Biochemist: The target is a putative oxidoreductase from Pseudomonadota, possibly just one domain of it, and the binder is an antibody Fv.

The target sequence is: MATSNVVFITGATSGFGEAAAQVFADAGWSLVLSGRRYPRLKALQDRLVARVPVHIIELDVRDSEAVAAAVASLPADFADITTLINNAGLALSPLPAQEVGAGGLEKR

The starting Fv is: VH: QVQLVQSGAEVKKPGSSVKVSCKASGGIFRNDDFHWVRQAPGQGLEWMGIIYLIYDTIYYNQRFKGRVTITADESTSTAYMELSSLRSEDTAVYYCAREKGSEFINLGMDVWGQGTLVTVSS VL: DIVMTQTPLSLSVTPGQPASISCRSSQSLRQSSGANALHWYLQKPGQSPQLLIYEASNRFSGVPDRFSGSGSGTDFTLKISRVEAEDVGVYYCMQDIEYPVTFGQGTKLEIK

A model of the two together, with the target as the first chain:
Amino acid sequence: MATSNVVFITGATSGFGEAAAQVFADAGWSLVLSGRRYPRLKALQDRLVARVPVHIIELDVRDSEAVAAAVASLPADFADITTLINNAGLALSPLPAQEVGAGGLEKR
Amino acid sequence: QVQLVQSGAEVKKPGSSVKVSCKASGGIFRNDDFHWVRQAPGQGLEWMGIIYLIYDTIYYNQRFKGRVTITADESTSTAYMELSSLRSEDTAVYYCAREKGSEFINLGMDVWGQGTLVTVSS
Amino acid sequence: DIVMTQTPLSLSVTPGQPASISCRSSQSLRQSSGANALHWYLQKPGQSPQLLIYEASNRFSGVPDRFSGSGSGTDFTLKISRVEAEDVGVYYCMQDIEYPVTFGQGTKLEIK
Repeated sequence: MATSNVVFITGATSGFGEAAAQVFADAGWSLVLSGRRYPRLKALQDRLVARVPVHIIELDVRDSEAVAAAVASLPADFADITTLINNAGLALSPLPAQEVGAGGLEKR
Repeated sequence: QVQLVQSGAEVKKPGSSVKVSCKASGGIFRNDDFHWVRQAPGQGLEWMGIIYLIYDTIYYNQRFKGRVTITADESTSTAYMELSSLRSEDTAVYYCAREKGSEFINLGMDVWGQGTLVTVSS
Repeated sequence: DIVMTQTPLSLSVTPGQPASISCRSSQSLRQSSGANALHWYLQKPGQSPQLLIYEASNRFSGVPDRFSGSGSGTDFTLKISRVEAEDVGVYYCMQDIEYPVTFGQGTKLEIK
């Protein structure tokens, strides 16, 4: 049984974040999409959820404690984050951590 | 500084359709989302739907399902709302409104068009 | 659908006096970030609605500081500290936490 890969994308409701979501969906990864605009997150989820599992979180990525809490509370199917894409463009936001080919490994 | 300019007032017969335009200027059209809201005479505001240009995704208020079509033309920076099978109770002012495409701020509908009166009478 | 209930529906105020408008939602509007998806609009006579307050408590650009918003969850208040003649019109609260977007019934403010 193949291990699932999970990407966590901040700023998913922007053009770069949306493009990243498409690339990982095409690669068959499960997605955790976060941003401040829940209806936009829902719109992106609705477009992708037929292809891959998608979880959405309304979240202010400038609040590092809220980010940590959100990650800790992820549903089991999304909890083993393989890769983090920090697309929100914040100097103090979590840095991107990407682990190519590391199925099932979590990186936070 | 985004401005929304709508097409002019229309008088329509029951059973016909109307297509209202909403031309945006002063911003980057594709980055913003466009709502349609109507207001019957002396009544409150009723949300009809939204188009997300960046996702090419549309949500409708289910009370209008099957009668409302929302579209956009990026080459002219214009959003459209078409309401079919018109009835007298569809007489209203129809507004377009912009929601800013910001990752950090939810301003709601911060820019509104001037409104388009659609009168449905036999 | 989330029902938005405004009270009062009509308000007559002497110039210079305060005014207060309540908005209650049938479900919580508080998002996981802590922000409330609740906005206040004013529709002056013969005009389109204009944004006053976004996310319950933030004044939109150009809105005088006599306007303030407060509340969280299901119970929200718009206050005008000193009503002026230009404040007449109909005030609406709006939620956009989920679709369909819904408005309160409106509160008509008049000068007596």

What does the site look like?

Structural biologist: It is rich in arginine. Target Arg36 and Arg37 lie in a loop, followed by a helix bearing Arg40, Ala43, Leu44 and Arg47. Other loops contribute Thr13 and Glu58. Numbering is sequential along each chain, rather than following an antibody scheme. All structures and binding outcomes here are computed, not measured. Each design is compared with the template, meaning the best design so far.

Biochemist: Heavy-chain Ile54, in CDR-H2, only grazes target Gly15, Arg40 and Arg47. What is expected of Ile54→Leu?

Structural biologist: Predicted binding improves, so this becomes the template. Leucine rests against target Glu18, suggesting that moving the side chain's branch outward gives a better fit.

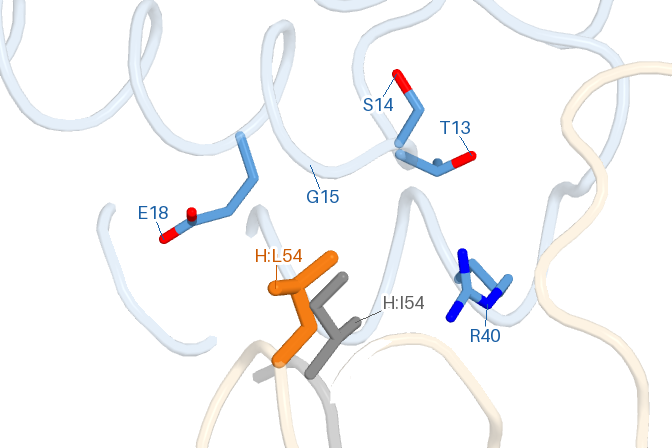
Heavy-chain Ile54→Leu near target Gly15, Glu18 and Arg40, with the old side chain gray, the new one orange and target residues blue. The close-ups each come from a single predicted structure, whose polar contacts are dashed; the discussion ignores those that don't recur across predictions.

Biochemist: Light-chain Glu55, in CDR-L2, forms a salt bridge with target Arg36. How does Glu55→Tyr rate?

Structural biologist: Very harmful, by prediction, so glutamate stays. No reliable binding arrangement emerges. Replacing an acid with a bulky neutral ring beside arginine is a plausible cause.

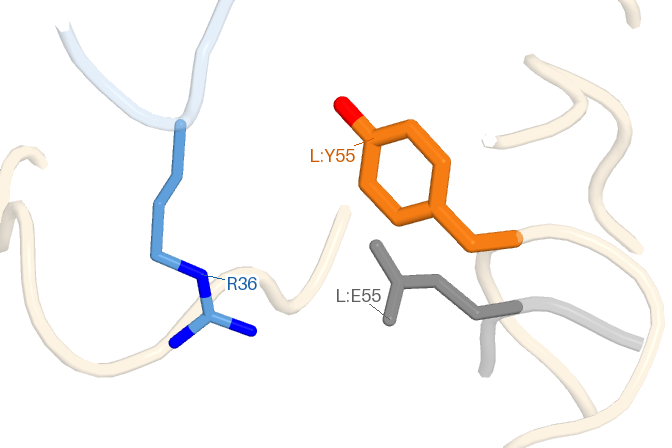
Light-chain Glu55→Tyr with target Arg36.

Biochemist: Heavy-chain Tyr55 lies against target Thr13, Glu18, Arg40, Ala43 and Leu44, hydrogen-bonding to Thr13 and Arg40. Heavy-chain Phe104, in CDR-H3, contacts target Arg36, Arg62 and Ala88. Light-chain Ser32, in CDR-L1, hydrogen-bonds to target Glu58. What does heavy-chain Tyr55→Phe/Phe104→Tyr with light-chain Ser32→Val do to affinity?

Structural biologist: It raises predicted affinity, and all three mutations enter the template. Heavy-chain Phe55 keeps the packing without the hydrogen bonds. Heavy-chain Tyr104 hydrogen-bonds to the target's Ala88 backbone and reaches Ala91 and Leu92. Light-chain Val32 leans on target Glu58, with a backbone hydrogen bond. Better packing may explain the gain, though no single mutation can be credited. The light-chain Glu55 salt bridge disappears, so it seems dispensable here.

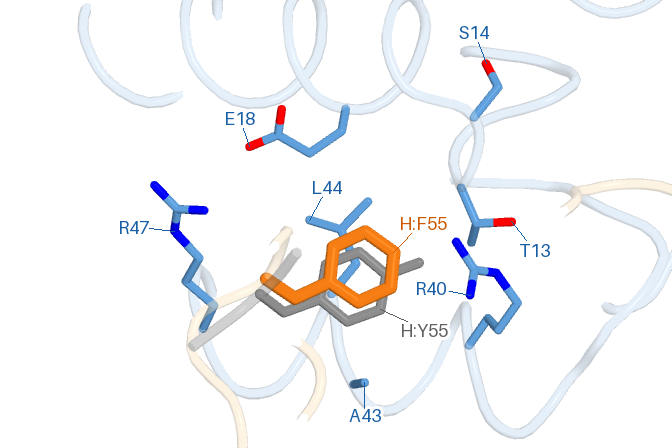
Heavy-chain Tyr55→Phe among target Thr13, Glu18, Arg40, Ala43 and Leu44.

Biochemist: The heavy-chain Ser102 backbone hydrogen-bonds to target Arg37, and heavy-chain Glu103 contacts target Gly11, Thr13 and Arg36. Light-chain framework Tyr54 has no lasting contact. Does heavy-chain Ser102→Phe/Glu103→Asp with light-chain Tyr54→Leu bind more tightly?

Structural biologist: No, modelled binding is weaker, and the template stands. Heavy-chain Phe102 merely keeps the backbone bond, and light-chain Leu54 stays unengaged. Heavy-chain Asp103 still bonds to target Thr13 but loses its hold on that residue's backbone. Shorter reach may matter, although the mutations aren't separated.

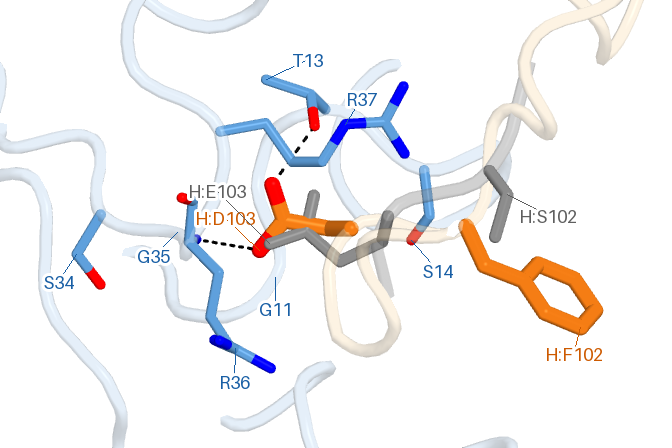
Heavy-chain Ser102→Phe/Glu103→Asp near target Gly11, Thr13, Arg36 and Arg37.

Biochemist: Suppose the template acquires only heavy-chain Ser102→Val, at that backbone contact with target Arg37. Which way does binding move?

Structural biologist: Probably nowhere: the prediction is about level, and serine stays. Valine preserves the bond, as one might expect when the main chain supplies it.

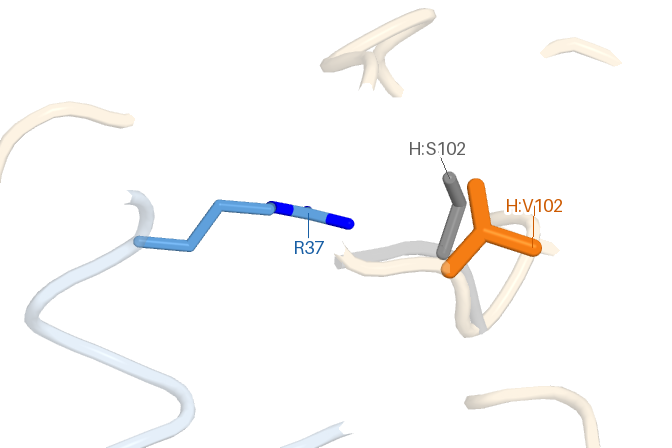
Heavy-chain Ser102→Val beside target Arg37.

Biochemist: Light-chain Ser33 hydrogen-bonds to target Arg36. Should Ser33→Asn go into affinity maturation?

Structural biologist: No, it is predicted to undermine binding. Asparagine only brushes target Arg36 and Asp60, perhaps because its larger amide cannot take up the hydroxyl's position.

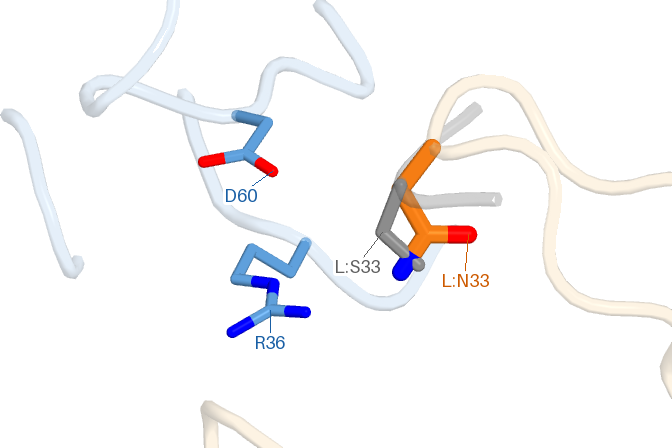
Light-chain Ser33→Asn near target Arg36 and Asp60.

Biochemist: Heavy-chain Glu99, in CDR-H3, makes a salt bridge with target Arg37. What is the outlook for Glu99→Asp?

Structural biologist: Binding is expected to improve, and the template takes it. Aspartate retains the bridge, while heavy-chain Asn106 gains a hydrogen bond to target Arg37 and the heavy-chain Gly101 backbone bonds to target Arg40. The shorter acid may let the loop settle closer.

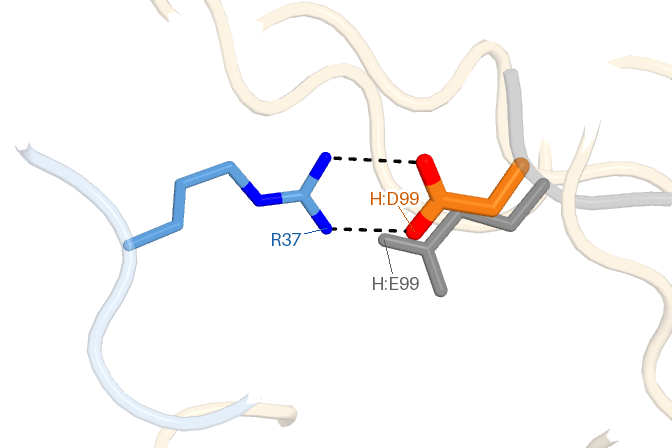
Heavy-chain Glu99→Asp beside target Arg37.

Biochemist: Light-chain Tyr99, in CDR-L3, rests on target Pro39. How would you rate Tyr99→Glu?

Structural biologist: Beneficial, according to the prediction, and it is carried forward. Glutamate hardly reaches target Pro39, but light-chain Asp96 gains a salt bridge to target Arg37. Heavy-chain Tyr104 loses its backbone bond to target Arg36. The benefit may be indirect, through loop placement or added negative charge near a basic surface.

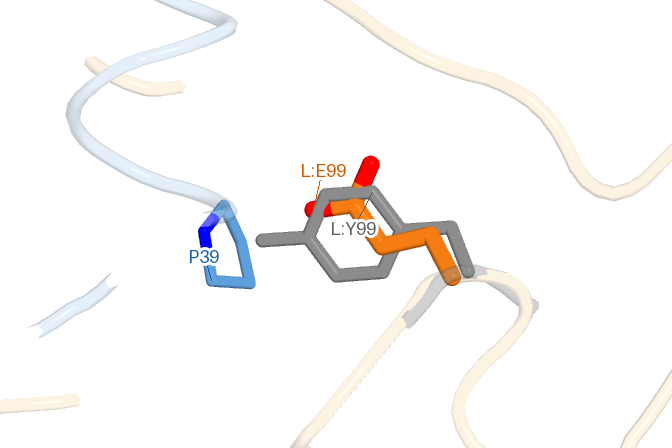
Light-chain Tyr99→Glu beside target Pro39.

Biochemist: Heavy-chain Phe55 sits against target Glu18 and the Arg40 helix, heavy-chain Asp99 pairs with target Arg37, and light-chain Val32 meets target Glu58. How does heavy-chain Phe55→Met/Asp99→Trp with light-chain Val32→Arg affect affinity?

Structural biologist: It lowers computed affinity, so the template is unchanged. Heavy-chain Met55 loses target Glu18, and heavy-chain Trp99 trades the salt bridge for packing against target Arg37 and Pro39. Light-chain Arg32 adds contacts with target Ile57, Ala70 and Ser73. Losing the acid may outweigh those additions, but any of the mutations could contribute.

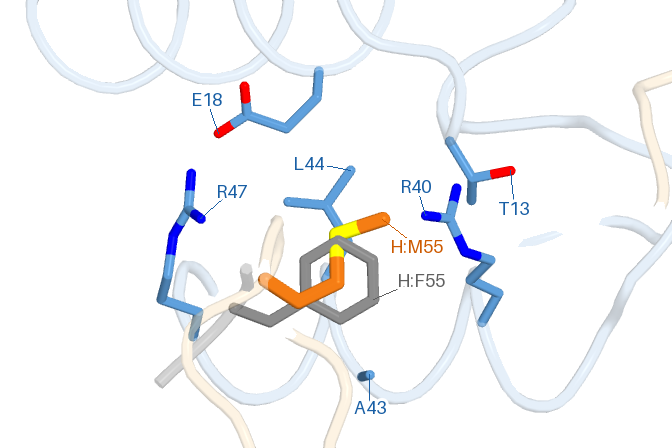
Heavy-chain Phe55→Met among target Thr13, Glu18, Arg40, Ala43 and Leu44.

Biochemist: Heavy-chain Asp56, in CDR-H2, forms a salt bridge with target Arg47. Does the Asp56→Glu design bind more tightly?

Structural biologist: No, predicted binding is essentially unchanged, and aspartate stays. Glutamate only skims target Arg47. Hydrogen bonds regained elsewhere with target Arg36 might compensate.

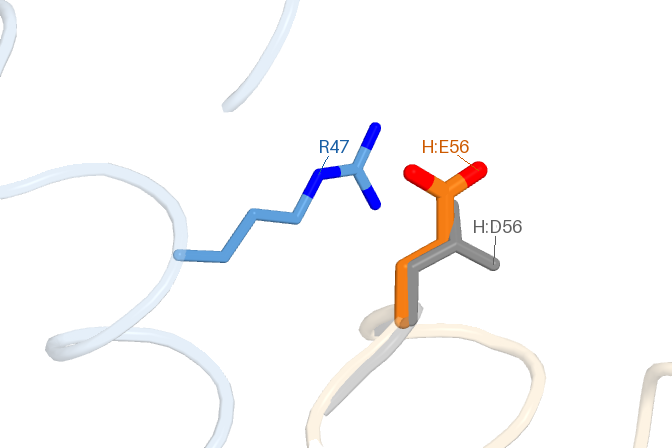
Heavy-chain Asp56→Glu beside target Arg47.

Biochemist: And if that partner of target Arg47 changes by heavy-chain Asp56→Ser, where does binding go?

Structural biologist: It stays roughly flat in the model, so the template holds. Serine makes no persistent target contact. Together, these designs suggest that this salt bridge contributes little.

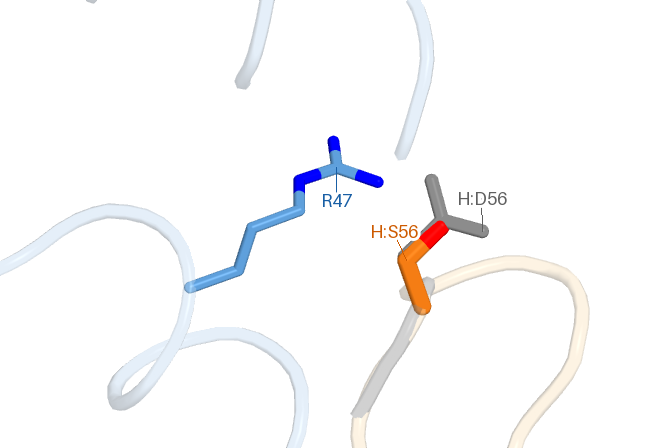
Heavy-chain Asp56→Ser with target Arg47.

Biochemist: The heavy-chain Gly101 backbone bonds to target Arg40, heavy-chain Ser102 now just grazes target Arg37, and light-chain Val32 contacts target Glu58. Does heavy-chain Gly101→Glu/Ser102→Gly with light-chain Val32→Leu belong in affinity maturation?

Structural biologist: No, predicted binding is far weaker. Heavy-chain Glu101 lies against target Ser14 and Arg40, heavy-chain Gly102 disengages, and light-chain Leu32 keeps valine's contacts. Meanwhile, heavy-chain Glu103 loses its interactions with target Gly11, Thr13 and Arg36. Moving the glycine may reshape CDR-H3, though this design doesn't isolate the cause.

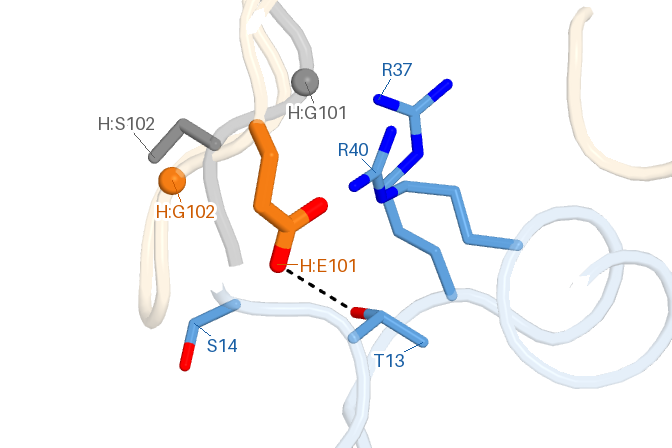
Heavy-chain Gly101→Glu/Ser102→Gly near target Thr13, Ser14, Arg37 and Arg40.

Biochemist: Heavy-chain Tyr52, in CDR-H2, presses against target Arg40 and Ala43. What is expected from Tyr52→Val?

Structural biologist: Severely impaired binding is predicted, so tyrosine stays. The complex is too uncertain to read new contacts from. Valine is probably too short to fill the ring's space.

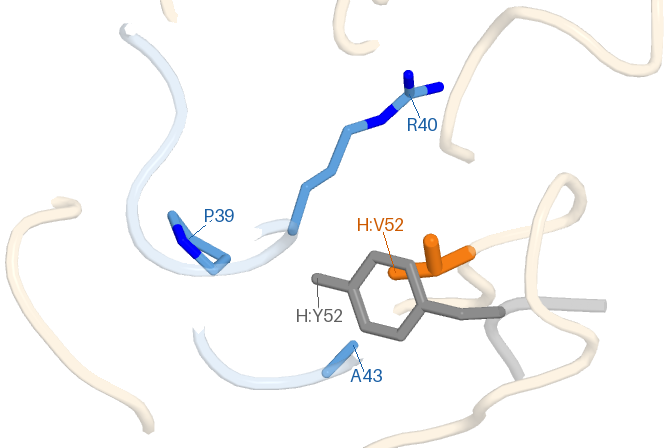
Heavy-chain Tyr52→Val with target Pro39, Arg40 and Ala43.

Biochemist: Heavy-chain Asn106 hydrogen-bonds to target Arg37, light-chain Gln31 lightly touches target Arg36 and Glu58, and light-chain Val32 sits on that same glutamate. How does heavy-chain Asn106→Asp with light-chain Gln31→Arg/Val32→Thr rate?

Structural biologist: Harmful, by prediction, and it is not kept. Heavy-chain Asp106 forms a salt bridge with target Arg37, and light-chain Thr32 adds hydrogen bonds to target Glu58. However, light-chain Arg31 brings positive charge close to target Arg37. Repulsion may outweigh the new bonds, though the individual effects are unresolved.

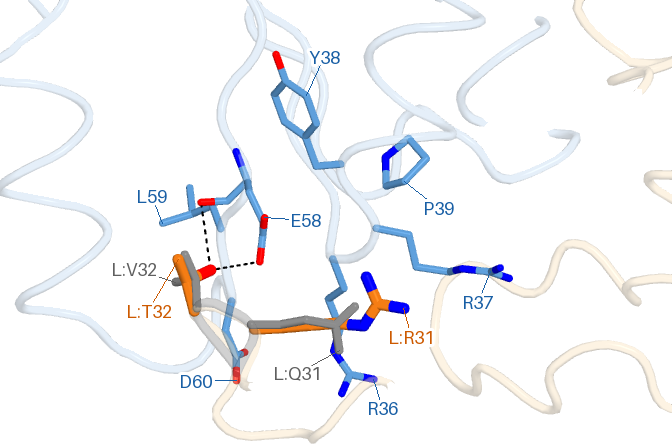
Light-chain Gln31→Arg/Val32→Thr near target Arg36, Arg37 and Glu58.

Biochemist: Which design is best overall?

Structural biologist: The one combining heavy-chain Ile54→Leu/Tyr55→Phe/Glu99→Asp/Phe104→Tyr with light-chain Ser32→Val/Tyr99→Glu. It is predicted to bind far better than the start, with a confidently modelled interface.

Its sequence is: VH: QVQLVQSGAEVKKPGSSVKVSCKASGGIFRNDDFHWVRQAPGQGLEWMGIIYLLFDTIYYNQRFKGRVTITADESTSTAYMELSSLRSEDTAVYYCARDKGSEYINLGMDVWGQGTLVTVSS VL: DIVMTQTPLSLSVTPGQPASISCRSSQSLRQVSGANALHWYLQKPGQSPQLLIYEASNRFSGVPDRFSGSGSGTDFTLKISRVEAEDVGVYYCMQDIEEPVTFGQGTKLEIK

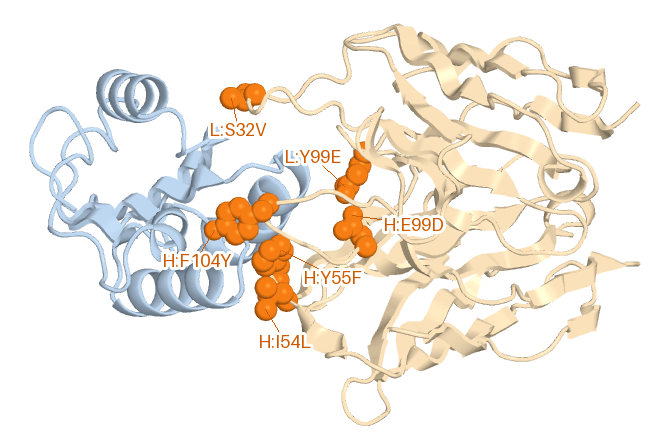
The whole final complex, with the target pale blue, the binder pale orange and side chains that differ from the start as orange spheres.

Biochemist: So what does this target want from a binder?

Structural biologist: The predictions favor acids around target Arg37 and Arg40. Heavy-chain Asp99 and light-chain Asp96 pair with the former, supported by heavy-chain Asn106, while heavy-chain Asp33 pairs with the latter. Target Arg47 seems much less in need of a partner.

They also favor aromatic and hydrophobic side chains in CDR-H2: heavy-chain Tyr52 and Phe55 against target Arg40 and Ala43, and heavy-chain Leu54 against target Glu18. In CDR-H3, they favor keeping heavy-chain Gly101 and the long acid Glu103, which reaches target Thr13. Small side chains, light-chain Val32 and Ser33, suit the loop around target Glu58.

They disfavor shrinking heavy-chain Tyr52 to valine, replacing light-chain Glu55 with tyrosine, and enlarging light-chain Ser33 to asparagine. Less certainly, since those mutations come in combinations, they argue against removing the acid at heavy-chain position 99, shifting the CDR-H3 glycine, or placing positive charge beside target Arg37.